# Tuning a minibinder against an archaeal PemK/MazF family toxin

The surface covered by this 94-residue minibinder took in the target's C-terminal helix, an adjoining loop and some nearby strand residues. The target was an archaeal PemK/MazF family toxin from a type II toxin-antitoxin system.

Target sequence: MSLKQGSIVLVDFSYSNLKETKYRPALVISSSEYNEQSSDIVVLRVTSRGRDSSWELKILKNDMAEGTLDIEPSYVKVDSIYSVEKNIIRKVVARLKEEKIKEIKDQLIELFS

Starting binder: SEDEELFLEFAEILVNLKDEKVRRKLIKEVLKALENVFDVIPAISLVEKGEVKTPEEVRGKLTPEQRKKVGEVLKENPEARKAFKEAREALKKQ

Predicted structure:
């Protein structure tokens, strides 16, 4: 199953945390082509706890092309980029609309101003 | 290939150029010129965080097609070329 850019996935952090299993949302930003050929994917952190920071973009249920998140608002942390192994991805829960993906792209470029 | 050689110079700049202003100007101009900035932002961000520390590690975070697109931008986009020239000169002086 291919992971699409703009998908929100639940990531299992049990391996890196010895406590009770926690699944955390993350936004897939690596391309479908990359995702098909690699053992890992690249994501942005998604959190329900927004900070007063210009590097967080609010996402709402209306920003989803498919699916939903349980908690609204949620925040994409555009400065929190990391790689995750595909084998710790539990499931795809949502996909952002293209206009929201573009907004995130524009903010990512601003990291380098 | 020429595109791969240009990419490797870009990777050298990302990892080794200490002048943050010149380095970030190059990054911004390359990202602006790329059709899909998501192809390269992950690798660049990991270098900025210190999690990727060598040009070979940078190369490994991109597919050959993505590296080719960066090389094409460095060669063909006027603003990216200008920023690239400035960054290469700055790295030489370091």
């Amino acid at each position: 199953m291919s992971l699409k850019q703009g998908s929100i996935v639940l990531v299992d952090f049990s391996y890196s945390n010895l406590k009770e299993t926690k699944y955390r949302p993350a936004l897939v930003i690596s391309s479908s082509e990359y995702n098909e050929q690699s053992s890992d994917i690249v994501v942005l952190r998604v959190t329900s706890r927004g900070r007063d920071s210009s590097w967080e973009l609010k996402i709402l249920k209306n920003d989803m092309a498919e699916g939903t998140l349980d908690i609204e608002p949620s925040y994409v942390k555009v400065d929190s980029i990391y790689s995750v192994e595909k084998n710790i991805i539990r499931k795809v829960v949502a996909r952002l609309k293209e206009e929201k993906i573009k907004e995130i792209k524009d903010q990512l470029i601003e990291l380098f101003s | 290939s020429e595109d791969e050689e240009l990419f490797l110079e870009f990777a050298e700049i990302l990892v080794n150029l200490k002048d943050e202003k010149v380095r970030r100007k190059l990054i911004k101009e390359v990202l602006k010129a790329l059709e899909n900035v998501f192809d390269v932002i992950p690798a660049i961000s990991l270098v900025e965080k210190g999690e990727v520390k060598t040009p070979e590690e940078v190369r490994g975070k991109l597919t050959p097609e993505q590296r080719k697109k960066v090389g094409e931008v460095l060669k063909e986009n006027p603003e990216a070329r200008k920023a690239f020239k400035e960054a290469r000169e700055a790295l030489k002086k370091q």

All structures and binding outcomes here were computed, and none was measured. Each round made substitutions in the parent, meaning the best design up to that point, and was judged against it.

## Round 1: P42->Y

Binder P42, in helix 3, rested against the target's V42 (the matching numbers are a coincidence). The thing to know about P42->Y is that it strengthened the predicted interaction. Tyrosine kept that contact and reached target I81 and S83, so its ring probably covered the strand surface more fully. Elsewhere, binder K28 gained a salt bridge to target E110, while binder V37 and S45 eased off target I109 and I81. This variant became the parent.

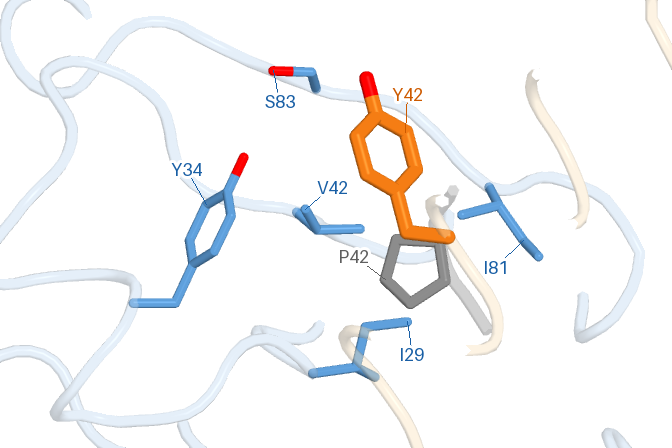
P42->Y, with the old side chain in gray, the new one in orange, and target residues including V42, I81 and S83 in blue. The close-ups each come from a single predicted structure, whose polar contacts are dashed; the text follows the consensus of the predictions, so the two can differ.

## Round 2: R24->M/I44->M

Binder R24, in helix 2, hydrogen-bonded to the backbone of target L111, and I44, in helix 3, lay against target F112. The computed verdict on this pair: probably a far worse binder. No reliable binding pose emerged, leaving no new contacts to read. Methionine's side chain cannot donate arginine's hydrogen bond, which may have mattered, but either substitution could have been responsible.

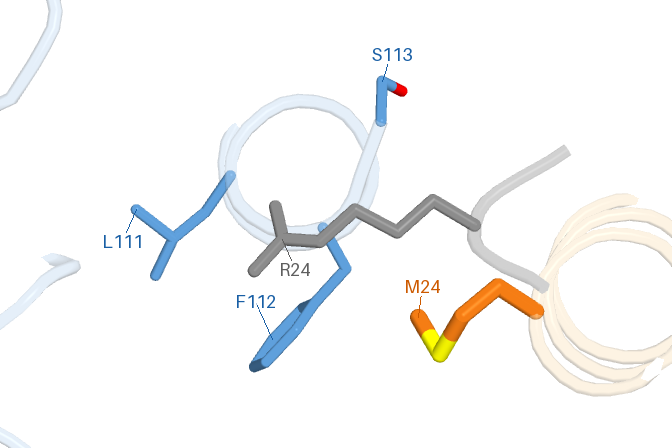
The R24->M site with target L111, F112 and S113.

## Round 3: F38->G/Y42->A

Binder F38, in helix 3, sat among target Q5, I29, I101, K105 and L108, while Y42 covered target V42, I81 and S83. For this variant, modelled binding was far weaker than the parent's. The binder could not be placed with confidence. Removing both rings presumably took away much of the buried surface, and glycine may also have loosened the helix.

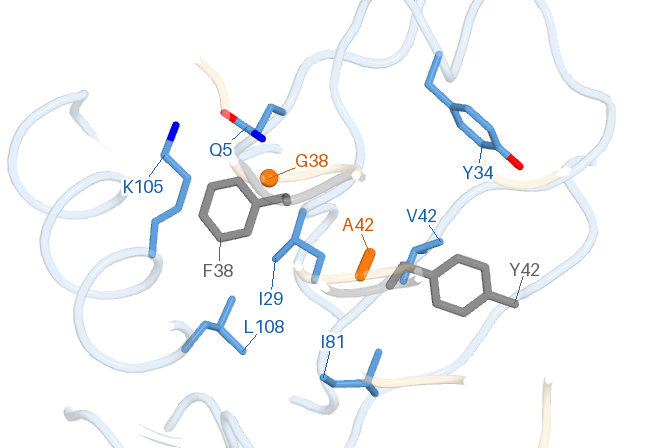
The F38->G/Y42->A sites with target residues including I29, V42, I81 and L108.

## Round 4: S45->L

Binder S45, in helix 3, only grazed target I81. What the prediction said about S45->L is that it left the interaction about where it was. Leucine settled against target I81 and F112, and binder F38 picked up target I104, but binder K49 lost its hydrogen bond to the I81 backbone. The gains and the loss may have cancelled out, and the parent kept its serine.

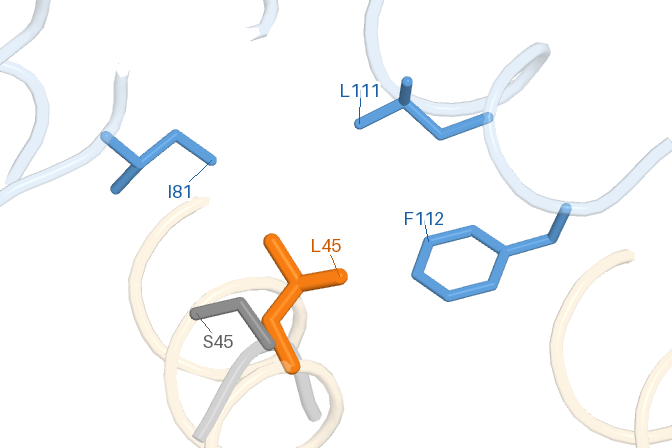
S45->L beside target I81, L111 and F112.

## Round 5: Y42->V

The parent's Y42 spanned target V42, I81 and S83. The short note on Y42->V: probably a worse binder, going by the model. Valine touched target I29, S30 and V42 but not I81 or S83, and binder I41 came away from target F112. A short, beta-branched side chain likely lacked the reach for this surface, and it is also a mediocre fit for a helix. Tyrosine stayed.

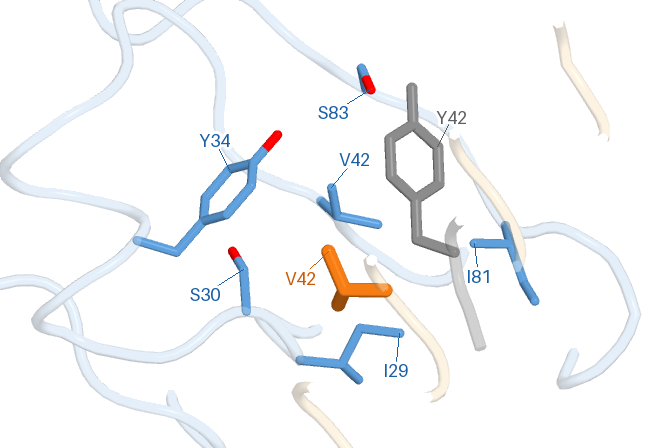
Binder Y42->V among target I29, S30, V42, I81 and S83.

## Round 6: T63->L/Q66->P

Binder T63, in a loop, hydrogen-bonded to target E33, and Q66, in helix 5, brushed target S31 and Y34. This variant's predicted binding was far stronger than the parent's. L63 lay against target E33 and Q37, P66 made no lasting target contact, and binder I41 lost touch with target F112.

Leucine may have covered the aliphatic stems of those polar side chains, and proline may have steadied the start of its helix. Neither was tested alone, so the credit belongs to the pair. Both were carried forward in the new parent.

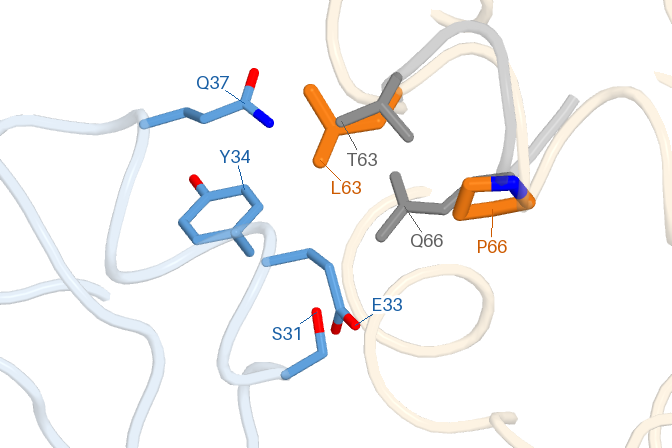
T63->L/Q66->P near target S31, E33, Y34 and Q37.

## Round 7: F38->H/E48->D

Binder F38 occupied the pocket between target I29 and the C-terminal helix, while E48, in helix 3, skimmed target F112. The main point about this pair is that it greatly weakened the modelled interaction. Histidine hydrogen-bonded to target Q5 and kept I29 and K105, but lost I101 and L108. D48 touched target F112, and binder R24 and K28 lost hydrogen bonds to the target's C-terminal end. A polar ring in a greasy pocket was a plausible cause, though D48 may have contributed.

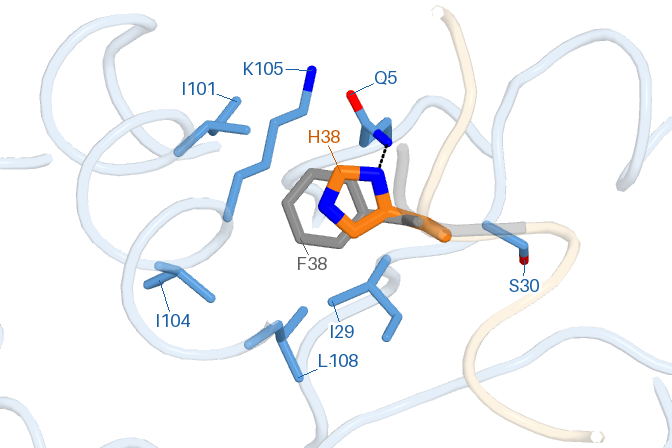
F38->H with target residues including Q5, I29, I101 and L108.

## Round 8: R24->W

In the parent, R24 donated a hydrogen bond to the target's L111 backbone and leaned on F112. The computed reading for R24->W: probably a much poorer binder. Tryptophan kept only the F112 contact. Binder D39 also lost its bond to the target S31 backbone, and binder E65 came close to the like-charged target E33. Arginine likely suited this spot because the end of a helix exposes carbonyls that favor a positive donor.

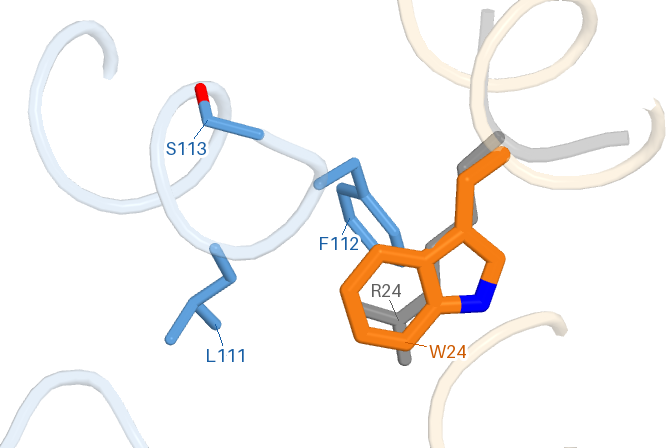
R24->W next to target L111, F112 and S113.

## Round 9: F38->D/E48->I

Binder F38 contacted target I29, I101, L108 and their neighbors, whereas E48 hardly reached target F112. Binding of this variant was expected to be far weaker than the parent's. The prediction gave no trustworthy arrangement of the complex. Burying a carboxylate among hydrocarbon side chains is costly, so I would suspect D38, although no contacts were available to check that.

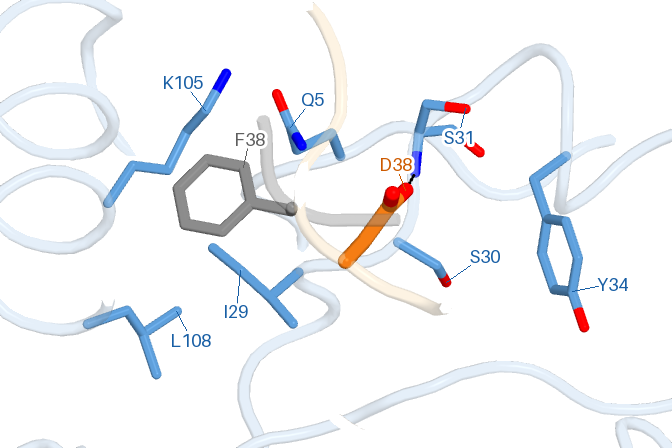
The F38->D site with target residues including Q5, I29, K105 and L108.

## Round 10: Y42->A/E76->K

In this parent, Y42 lay over target V42 and I81, and E76, in helix 5, had no regular target partner. The thing to know here is that the pair sharply weakened the predicted interaction. Alanine retained only target V42, K76 made no stable contact, and the salt bridge from binder K28 to target E110 disappeared. Lost reach at position 42 would agree with round 5, but the charge reversal could have added to the damage.

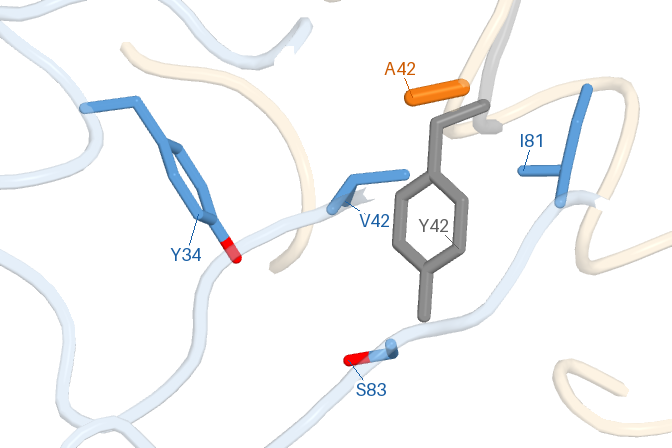
Binder Y42->A facing target Y34, V42, I81 and S83.

## Round 11: K28->H/F38->I

Binder K28, in helix 2, touched target I109, paired with E110 and hydrogen-bonded to S113, while F38 filled its usual pocket. The model's verdict: probably a far worse binder. H28 contacted target I109, F112 and S113 but traded the E110 salt bridge for a hydrogen bond, and I38 reached only target I29 and K105. Weaker charge pairing and an underfilled pocket were both credible causes.

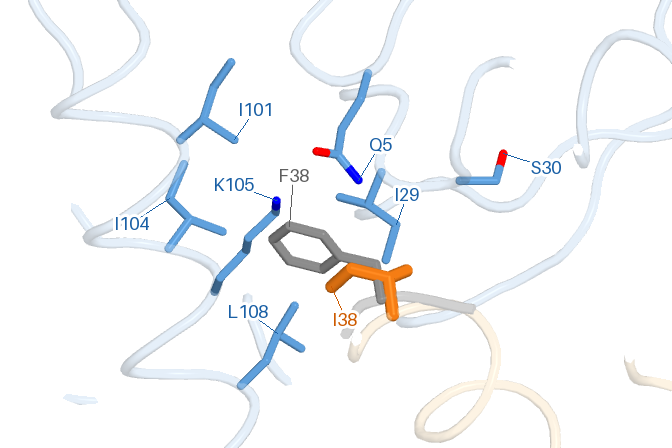
F38->I with target residues including I29, I101, K105 and L108.

## Round 12: R24->L/D39->H

Binder R24 engaged target L111 and F112. D39, in helix 3, hydrogen-bonded to both the backbone and side chain of target S31 and lay against Y34. This variant's computed binding fell far below the parent's. Leucine kept target F112 without the L111 bond, while histidine touched target S30 and Y34 and held S31 only by its backbone. Each position gave up a hydrogen bond, and either loss might explain the drop.

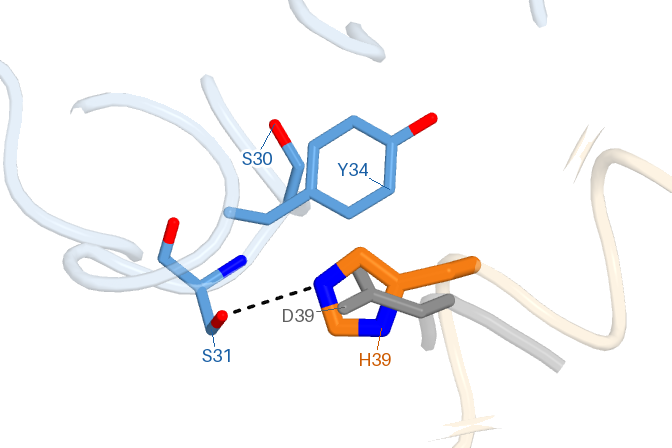
D39->H beside target S30, S31 and Y34.

## Round 13: F38->I

Binder F38, in contact with target Q5, I29, I101, K105 and L108, was now changed on its own. What matters about F38->I is that it greatly weakened the predicted interaction. Isoleucine again reached only I29 and K105, and binder L34 and V37 lost their hold on target K105. This substitution was therefore enough for a large loss without round 11's K28->H. Hydrophobicity alone seemed insufficient, and the pocket probably needed the ring's length and flat shape.

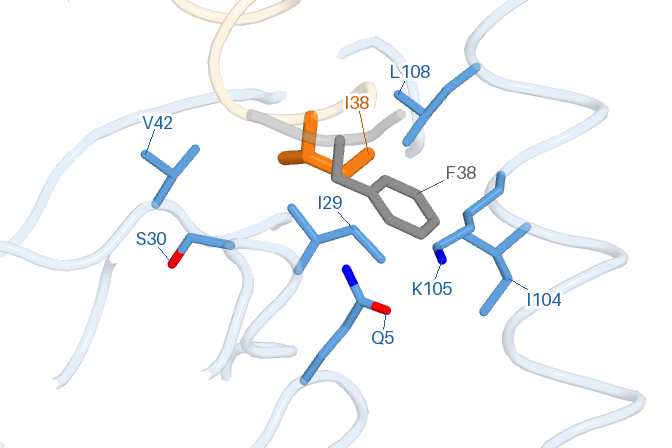
F38->I amid target residues including Q5, I29, K105 and L108.

## Round 14: F38->N

The parent's F38 bridged target I29 and the helix bearing I101, K105 and L108. The note on F38->N: probably a much worse binder, as modelled. Asparagine hydrogen-bonded to the target's I29 backbone and touched I29 and K105, but gave up Q5, I101 and L108. A new polar bond apparently could not pay for the missing nonpolar burial.

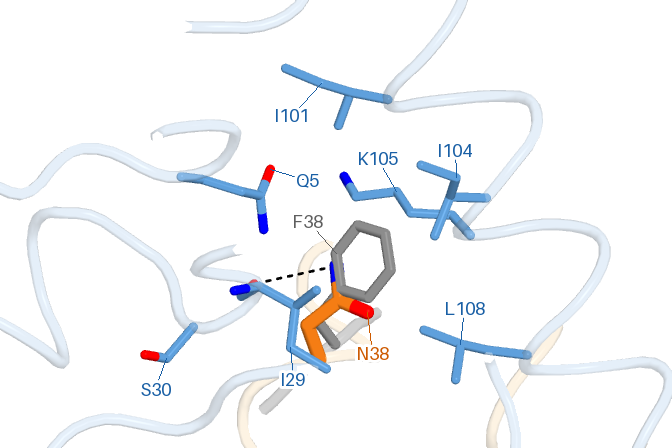
F38->N with target residues including I29, I101, K105 and L108.

## Round 15: E35->D/L63->Y

Both binder residues sat in loops, E35 just grazing target K105 and L63 resting on target E33 and Q37. For this variant, predicted binding was far weaker than the parent's. D35 remained marginal, while tyrosine left E33, contacted target Y34 and Q37, and hydrogen-bonded to the Q37 backbone. The ring may have been too bulky there, but the contacts did not clearly explain so large a loss.

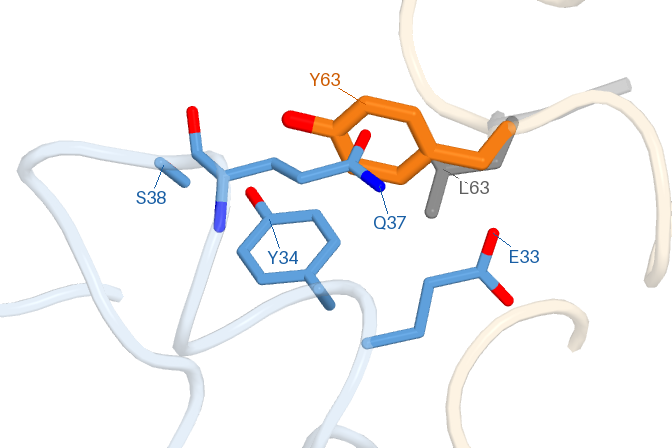
L63->Y near target E33, Y34, Q37 and S38.

## Round 16: I44->A/K61->T

Binder I44 pressed against target F112, and K61, in helix 4, lightly brushed target Y34. The upshot of this pair is that it strongly weakened the computed interaction. A44 still met F112 and T61 still brushed Y34, but binder D39 lost its hydrogen bonds to target S31, as did L34 its backbone bond to target K105. A smaller side chain at 44 may have let helix 3 shift, though the substitutions were not separated.

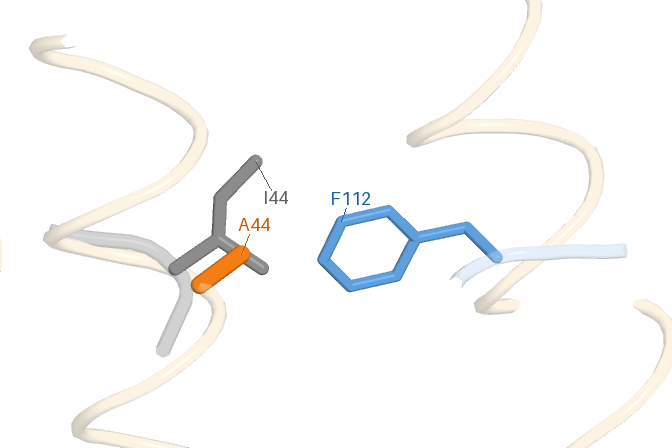
I44->A against target F112.

## Round 17: D39->Q

Binder D39 held target S31 through hydrogen bonds and touched Y34. The predicted verdict on D39->Q: probably a far poorer binder. Glutamine kept only Y34, and binder F38 and L63 lost target I101 and E33 respectively. The short carboxylate likely had the geometry to accept bonds from both the serine hydroxyl and its backbone amide, which the longer, neutral side chain did not reproduce.

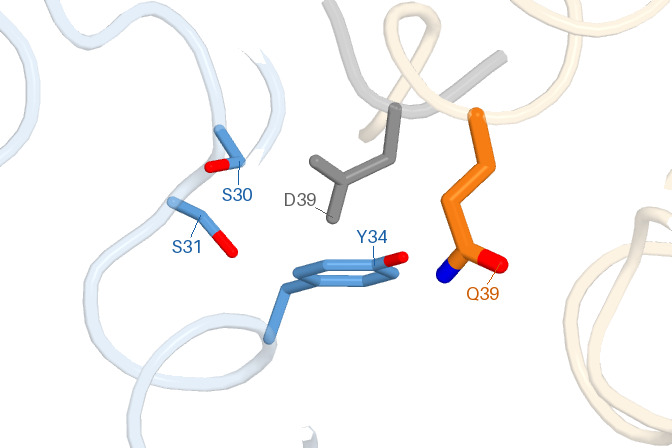
D39->Q alongside target S30, S31 and Y34.

## Round 18: E35->D/A83->V

Binder E35 made only glancing contact with target K105, and A83, in helix 6, had no persistent target contact. This variant's modelled binding was weaker than the parent's. Neither new residue changed that picture, and binder Y42 even added target S83, so the contacts did not explain the result. The loss was milder than in round 15, which shared E35->D, hinting that L63->Y had contributed there.

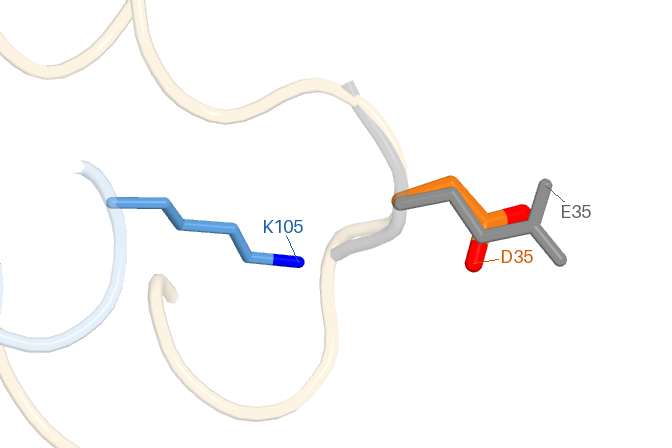
E35->D near target K105.

## The best design and what this target wants

The best design was the round 6 variant, carrying P42->Y/T63->L/Q66->P. It was predicted to bind far better than the start, with a confidently modelled interface.

Final binder: SEDEELFLEFAEILVNLKDEKVRRKLIKEVLKALENVFDVIYAISLVEKGEVKTPEEVRGKLLPEPRKKVGEVLKENPEARKAFKEAREALKKQ

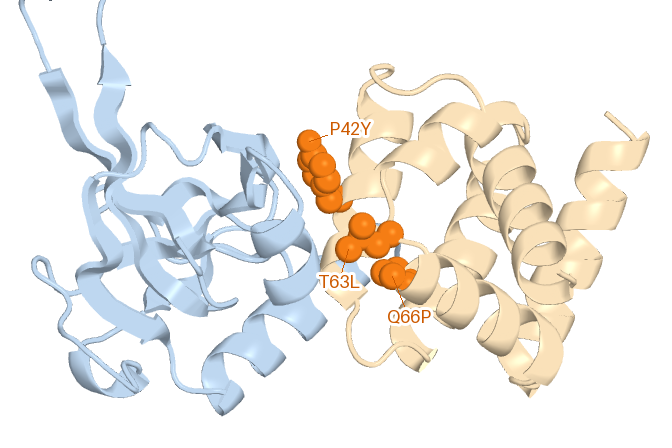
The final complex, with the target in pale blue, the binder in pale orange and side chains that differ from the start as orange spheres.

The predictions favored aromatic anchors on binder helix 3: phenylalanine at 38 for the pocket lined by target I29, I101 and L108, and tyrosine at 42 to span target V42 and I81. Binder I27, L31 and I44 supplied aliphatic cover for target F112, and I41 did the same for target L108. At the edge, leucine at 63 was favored together with proline at 66.

Around that core, the models preferred specific polar partners: aspartate at 39 for target S31 and arginine at 24 for the target L111 backbone. Binder K28 paired with target E110, although it was never changed alone.

The predictions argued against smaller or polar residues at 38, short ones at 42, and replacements at 24 or 39 that sacrifice hydrogen bonds. Extra hydrophobic contact did not help automatically, as leucine at 45 showed. The favored design combined well-filled nonpolar patches with intact polar bonds around them.